A histidine flanked by arginines marked the site on the target, a bacterial histidine phosphatase family protein, against which a 74-residue helical minibinder was varied.

Target sequence: MKTLLLLRHAKSSWKDPGVTDHDRPLNSRGKRDAPRIGRMIAAEKVYPDIILSSTAKRAWRTAEAISNAVGLPGKDVVPDDRLYLAEPAEIVAVVRDAGSDARCVLVVGHNPGLEVLVMRLTGHAEPLPTAALAAVHLPMDSWQSLELRAMGQLQGVWRPRELDL

Starting binder sequence: SPNLTPEQREDKAIAIPLIRRYIQRNLEAGGPLAKNPEELERAARSGEPKDEAQADAYTNLQEGYRLLAKALAS

Predicted starting complex, target first:
């Protein structure tokens, strides 16, 4: 049994039109929400063994906040530029490559790729606003067996407006 | 694209309605009429989104358009 956690980055700022999309930072709400998601992960005991993050600043800062909240060592928070605005197939490829012997992998990325991936893995159409987390259980022994057609079970979706932490 | 795998076609078929919904929500939030990432960036340079609903719509639409452009380039 493997667990795939799919997290959309926290809210980003539009205050500085001079920065690239890749480097657009979290806004004040995103800086507050990201640790709250991390505390929810700890409370639900869905601890990732590894975090795979888009290199986009908004995704990386979200991943850092999560790792701090759950106590994951920095060596297990891995940026990968293939996750920047990734299509579902690219997300699967990154998880196959980097999932290793992890029981629980957290991917921090972007829509619409994350929403499509949840639909492809589970058959459920779930909106994922910024800072939303989806948990998918996969009946497999190796991340290298992950396919875009895997028969996963959606265990839950947590959204920041539903969190009271 | 004539070289899309069946998986890529299925992903695109799921993603296009989501991106259309992003466009609709942007218009409902009073966001700019922007057809691509460049037009949205130009609108953001002219002024910030006026509230959180517009900011959320900008983020959704920018990510949708950039994914679409990436898929069409392949």
């Amino acid at each position: 049994m493997k667990t795939l956690l799919l997290l959309r980055h926290a809210k980003s700022s539009w205050k500085d039109p001079g920065v690239t999309d890749h480097d657009r930072p979290l806004n004040s709400r995103g800086k507050r929400d990201a640790p709250r998601i991390g505390r929810m992960i700890a409370a639900e005991k869905v601890y990732p063994d590894i975090i795979l993050s888009s290199t986009a600043k908004r995704a990386w800062r979200t991943a850092e906040a999560i790792s701090n909240a759950v106590g994951l060592p920095g060596k297990d928070v891995v940026p990968d530029d293939r996750l920047y605005l990734a299509e579902p197939a690219e997300i699967v490829a990154v998880v196959r490559d980097a999932g290793s012997d992890a029981r629980c992998v957290l991917v921090v990325g972007h829509n619409p790729g994350l929403e499509v991936l949840v639909m492809r893995l589970t058959g459920h159409a779930e909106p994922l606003p910024t800072a939303a987390l989806a948990a998918v259980h996969l009946p497999m022994d190796s991340w290298q067996s992950l396919e875009l057609r895997a028969m996963g079970q959606l265990q839950g979706v947590w959204r920041p407006r539903e969190l009271d932490l | 694209s004539p070289n899309l795998t069946p998986e890529q076609r299925e992903d695109k078929a799921i993603a296009i309605p989501l991106i259309r919904r992003y466009i609709q929500r942007n218009l409902e939030a009073g966001g700019p009429l922007a057809k691509n990432p460049e037009e949205l960036e130009r609108a953001a340079r002219s002024g910030e989104p006026k509230d959180e609903a517009q900011a959320d719509a900008y983020t959704n639409l920018q990510e949708g358009y950039r994914l679409l452009a990436k898929a069409l380039a392949s």

All structures were predicted, and the effect of each mutation was judged from the modelled interface, with nothing measured. Each mutant was made from and compared with the working design, the best binder up to that point. Mutated positions belong to the binder, and the residues they contacted belong to the target.

E48P/Y65R changed a loop glutamate that lay against target K15 and a helix 3 tyrosine with no stable contact. The calculation favored this mutant, and it became the working design. P48 only grazed K15 and R65 had no partner, so local contacts did not explain the gain. Elsewhere, binder K12 gained a salt bridge to target E87.

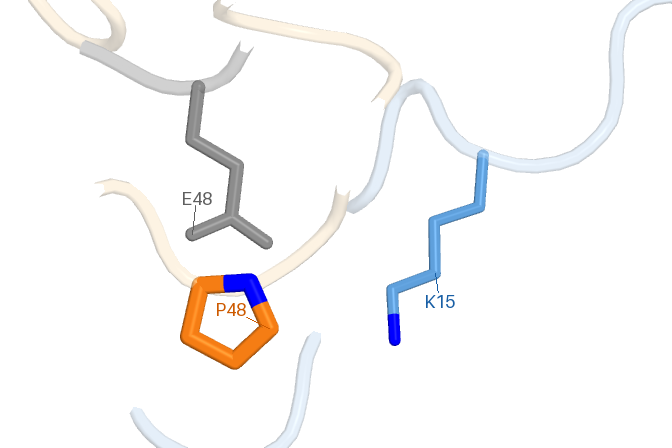
E48P beside target K15, with the old binder laid onto the new pose (old side chain gray, new one orange, target residues blue). These views use one predicted model apiece and draw its polar contacts as dashes; the text goes by what most predictions agree on, which may be fewer bonds.

In R66Q/A71G, the replaced arginine had paired with target D21, hydrogen-bonded to Y84 and rested on L85, while the alanine had brushed E87. The pair was strongly disfavored. Q66 kept only L85 and G71 still brushed E87, suggesting that the arginine's polar contacts were missed, although glycine may also have destabilized helix 3.

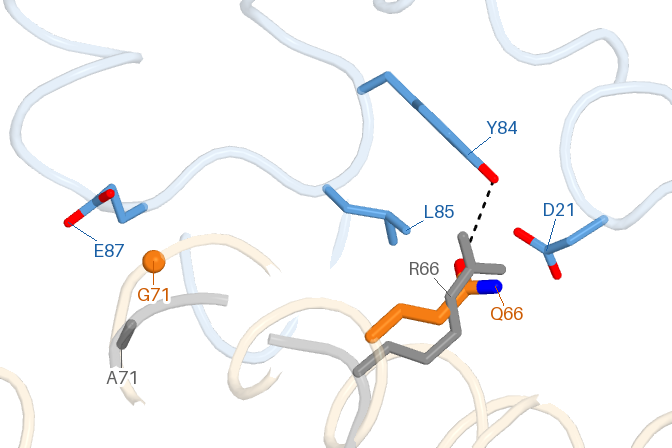
R66Q/A71G with target D21, Y84, L85 and E87.

R25K/E63L/K70M altered residues that formed salt bridges: R25 with target E115, E63 with R8 and R58, and K70 with E90. The calculation disfavored it heavily and gave no reliable pose. Loss of charge at positions 63 and 70 was a plausible cause, but the mutations could not be separated.

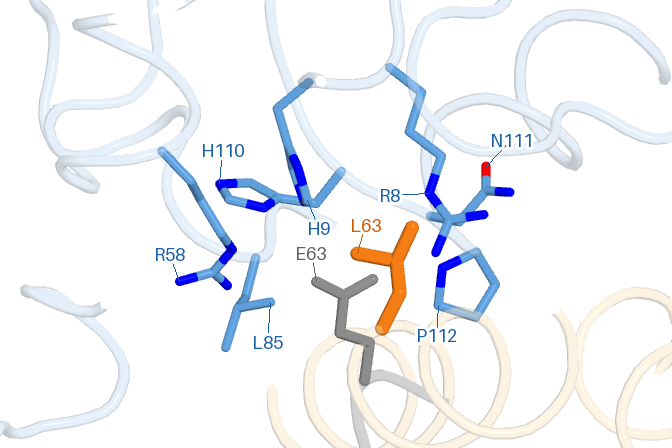
E63L laid onto the earlier pose, near target R8, H9, R58 and H110.

E52N/D56A neutralized helix 3 acids paired with target R29 and K11, respectively. The calculation was essentially indifferent, and the mutations were not kept. Neither new residue held a contact, so these salt bridges appeared dispensable, as solvent-exposed ion pairs often are.

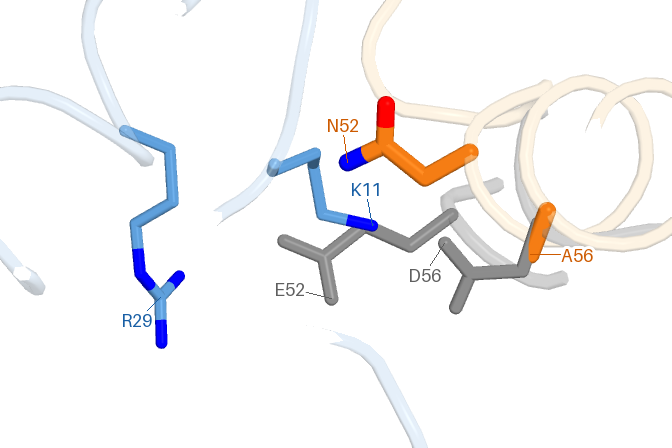
E52N/D56A with target K11 and R29.

A15G/I19V shortened helix 1 residues, of which A15 had grazed target V116 and I19 had packed against P112. This was strongly disfavored. Both positions lost contact, probably loosening the nonpolar fit, and glycine may also have weakened the helix.

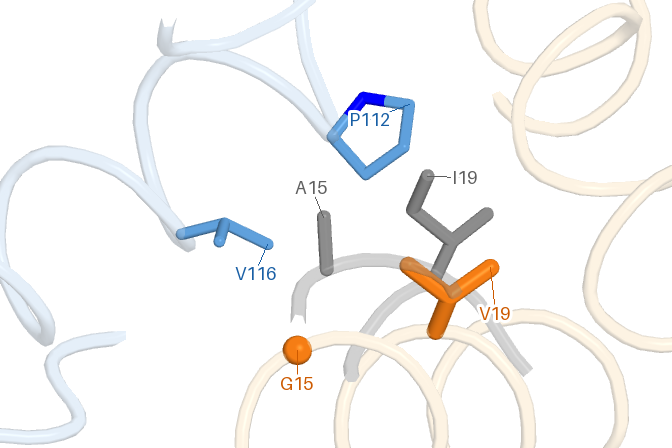
A15G/I19V with target P112 and V116.

Before E7Q/D11V/A71K, E7 lay near the like-charged target E147, D11 paired with R120 and touched L148, and A71 brushed E87. The mutant was disfavored by a wide margin. Q7 and V11 had no steady partners, while K71 formed a salt bridge to E87 and binder K12 lost its own. The new pair may merely have replaced an old one, leaving the loss at position 11 uncompensated.

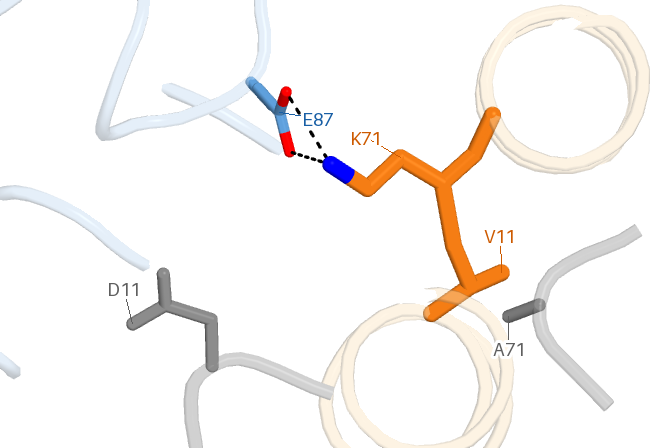
D11V/A71K with target E87, the old binder laid onto the new pose.

G64F/K70I replaced a glycine just within reach of target P112 and the lysine that engaged E90 and the L85 backbone. The calculation strongly disfavored the combination and could not place the binder with confidence. Isoleucine cannot make the lysine's polar contacts, and phenylalanine may have crowded the interface.

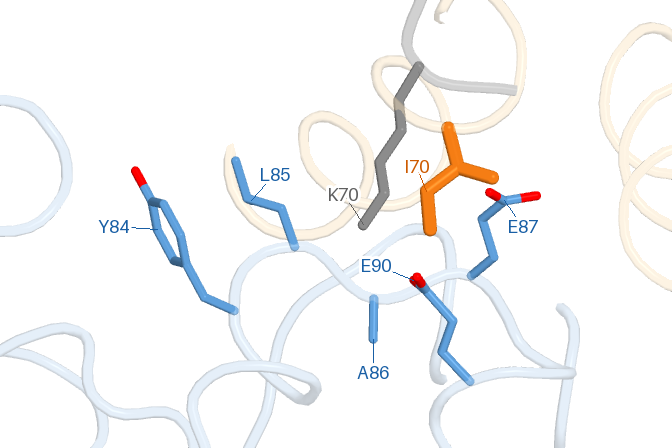
K70I laid onto the earlier pose, near target L85, E87 and E90.

A44V/E52D modified a helix 2 alanine lying on target W14 and the glutamate paired with R29. It was heavily disfavored. V44 still touched W14, D52 lost R29, and the binder shifted. Because losing that salt bridge had been tolerated in E52N/D56A, the branched valine was the likelier cause, though aspartate also suits helices poorly.

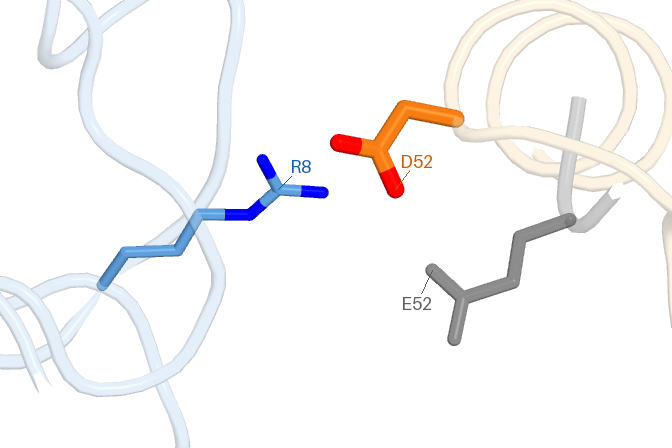
E52D with target R8, the old binder laid onto the new pose.

E7A/A15G/E63Q combined changes near target E147 and V116 with neutralization of E63, which had engaged R8, R58, H9 and L85. The calculation disfavored this mutant sharply. The pose moved, A7 and G15 made no stable contact, and Q63 merely lay against L85 and P112. An amide probably suited the basic pocket less than an acid, although A15G had appeared in another disfavored mutant.

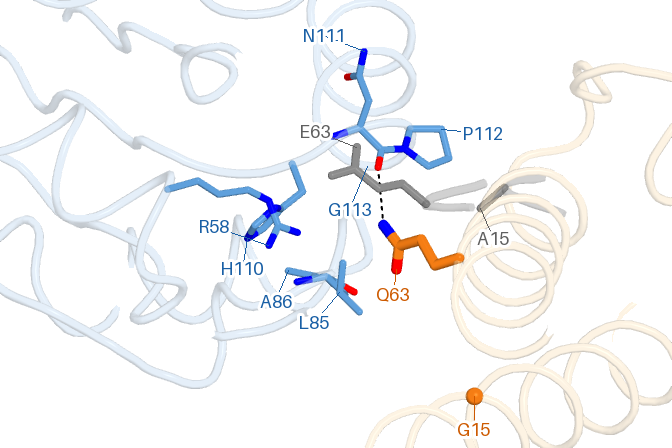
E63Q/A15G with target R58, L85, H110 and P112.

E10Q/D11E/G64W changed the partners of target R149 and R120, along with the glycine beside P112. It was strongly disfavored. Q10 lost R149, E11 kept L148 but lost R120, and W64 packed against P112. Charge alone thus did not preserve the R120 pairing, and side-chain length at 11 or bulk at 64 may have been responsible for the decline.

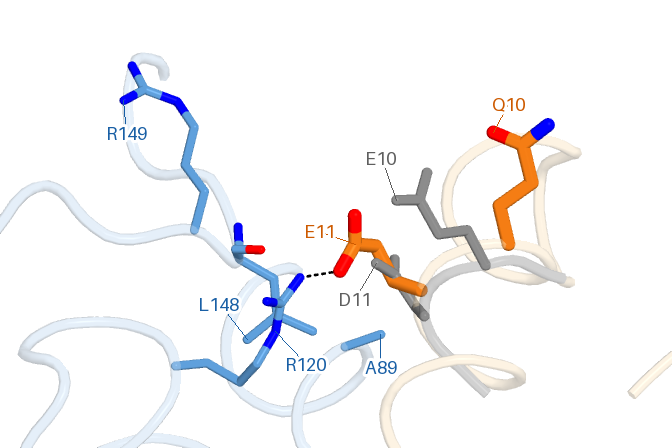
D11E/E10Q with target A89, R120, L148 and R149.

I14E/R66N/L67F replaced an isoleucine resting on target R120, the arginine spanning D21, Y84 and L85, and a leucine against E87 and P112. The calculation disfavored it by a large margin. E14 nevertheless paired with R120 and R149, and F67 additionally reached A86, P88 and G113. N66, like Q66 earlier, kept only L85, which again pointed to the arginine without isolating it.

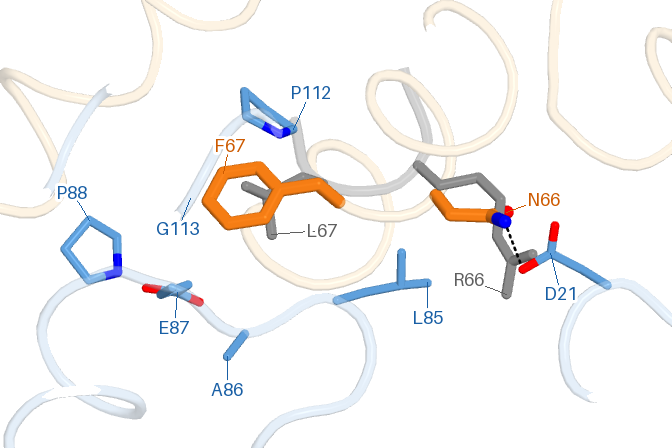
L67F/R66N with target D21, L85, E87, P88 and P112.

E10M/D56N/E63D altered the acids paired with target R149, with K11, and with R8 and R58, respectively. The calculation showed no clear preference, and the working design stood. M10 had no partner, N56 hydrogen-bonded to K11, and D63 kept L85 but lost its salt bridges and lay near the acidic target D21. Unlike leucine or glutamine, aspartate retained a negative charge, which may have sufficed near the basic pocket without direct pairing.

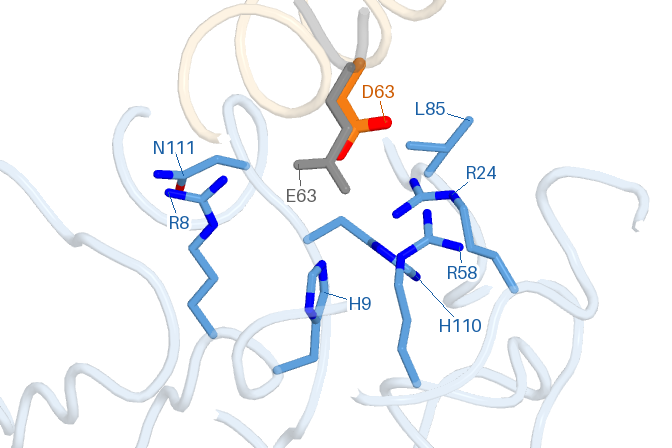
E63D with target R8, H9, R24, R58 and L85.

In I14Q/Y22Q/N60D, the isoleucine had touched target R120, the tyrosine had covered N111, P112 and E115, and the asparagine had hydrogen-bonded to R8. This set was strongly disfavored. D60 formed a salt bridge with R8 and Q22 a hydrogen bond with E115, but Q14 scarcely reached R120, and binder I19, R25 and R66 lost contacts. The polar gains apparently could not replace the fit of the original helix 1 side chains.

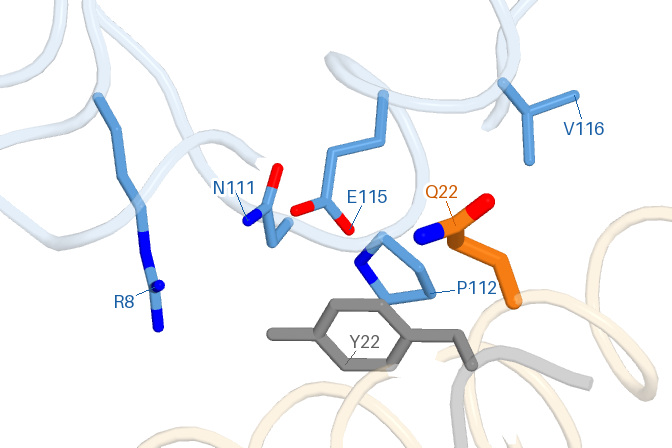
Y22Q with target N111, P112, E115 and V116.

D11H/I14Y/Y22A changed the aspartate and isoleucine at target R120 and the tyrosine over N111, P112 and E115. The calculation heavily disfavored the result. H11 touched L148 without the salt bridge, Y14 stayed on R120, and A22 hardly reached P112. Loss of the acid, the ring at 22, or both was the likely cost.

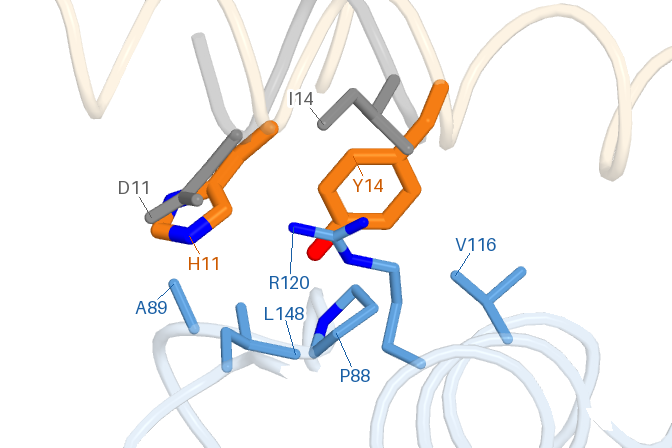
D11H/I14Y with target P88, V116, R120 and L148.

E10H/I14V/P48A affected a salt bridge to target R149, packing against R120 and a glancing contact with K15. It was strongly disfavored, and no dependable pose emerged. Since methionine had been tolerated at position 10, the shorter valine at 14 was one suspect, but there were no contacts to confirm this.

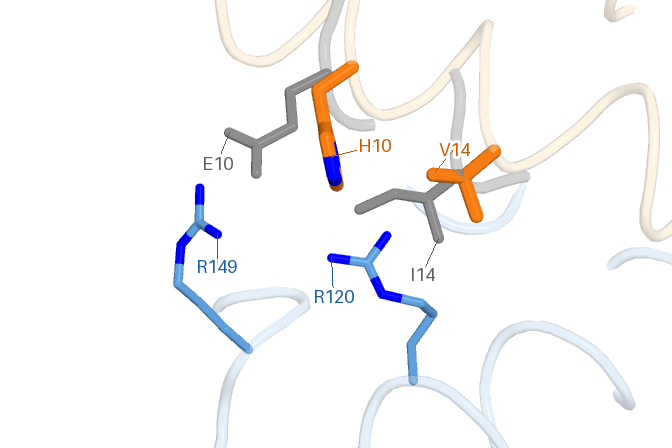
E10H/I14V laid onto the earlier pose, near target R120 and R149.

E38A/P48E/A55S restored glutamate in place of the proline grazing target K15 and changed helix 2 and helix 3 residues that had no stable contacts. It was favored by the calculation and became the working design. A38 and E48 had no steady partners, whereas S55 hydrogen-bonded to target K11. Binder T59 also gained a hydrogen bond to K11, and binder D56 paired with target R29. This polar network plausibly explained the gain, though A55S was never tested alone.

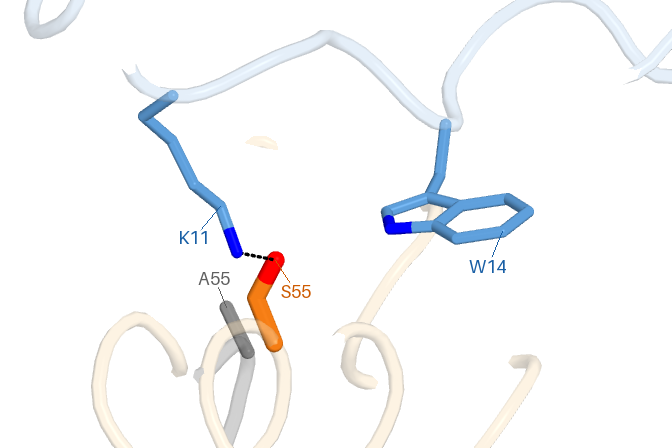
A55S with target K11 and W14.

Y22D/Q62W replaced the tyrosine that hydrogen-bonded to target N111 and covered P112 and E115, together with a glutamine lying on W14. The calculation disfavored it strongly. W62 kept W14 and hydrogen-bonded to target D21, while D22 still touched P112 but brought a negative charge close to E115. That repulsion may have contributed, as may the lost contacts of binder R45 with W14 and of binder S55 with K11.

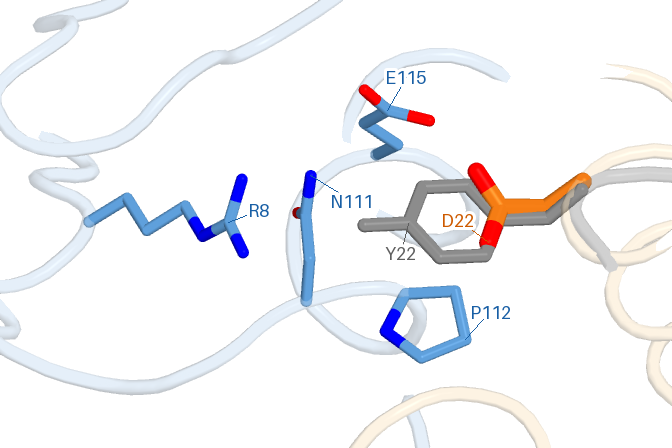
Y22D with target N111, P112 and E115.

The best design was the starting binder with E38A/A55S/Y65R, position 48 having returned to glutamate. The calculation favored it greatly over the start and predicted its interface with confidence.

Final binder sequence: SPNLTPEQREDKAIAIPLIRRYIQRNLEAGGPLAKNPAELERAARSGEPKDEAQSDAYTNLQEGRRLLAKALAS

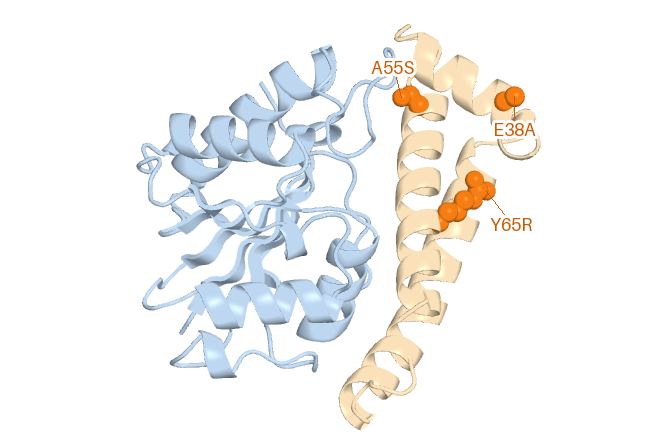
The final complex, with the target pale blue, the binder pale orange and the side chains of E38A/A55S/Y65R as orange spheres.

Overall, the predictions favored a helix 3 that matched the target's charges: an acid at 63 facing target R8 and R58, arginine at 66 reaching D21 and Y84, and lysine at 70 for E90 and the L85 backbone. In the best design, small hydroxyl side chains at 55 and 59 engaged target K11, while binder A44, R45, Y58 and Q62 surrounded target W14. On helix 1, the preferred residues were aspartate at 11 and isoleucine at 14 against target R120, aliphatic side chains at 18 and 19 on V116 and P112, and tyrosine at 22 across N111, P112 and E115.

The acids at binder positions 10, 52 and 56 appeared replaceable. The calculation disfavored mutants that neutralized 63, shortened 66, made 70 nonpolar, removed the ring at 22, enlarged 44 or 64, or put glycine into a helix, although each of these changes came with others. Added salt bridges and larger aromatic side chains did not rescue the predicted binding when established contacts were lost alongside them.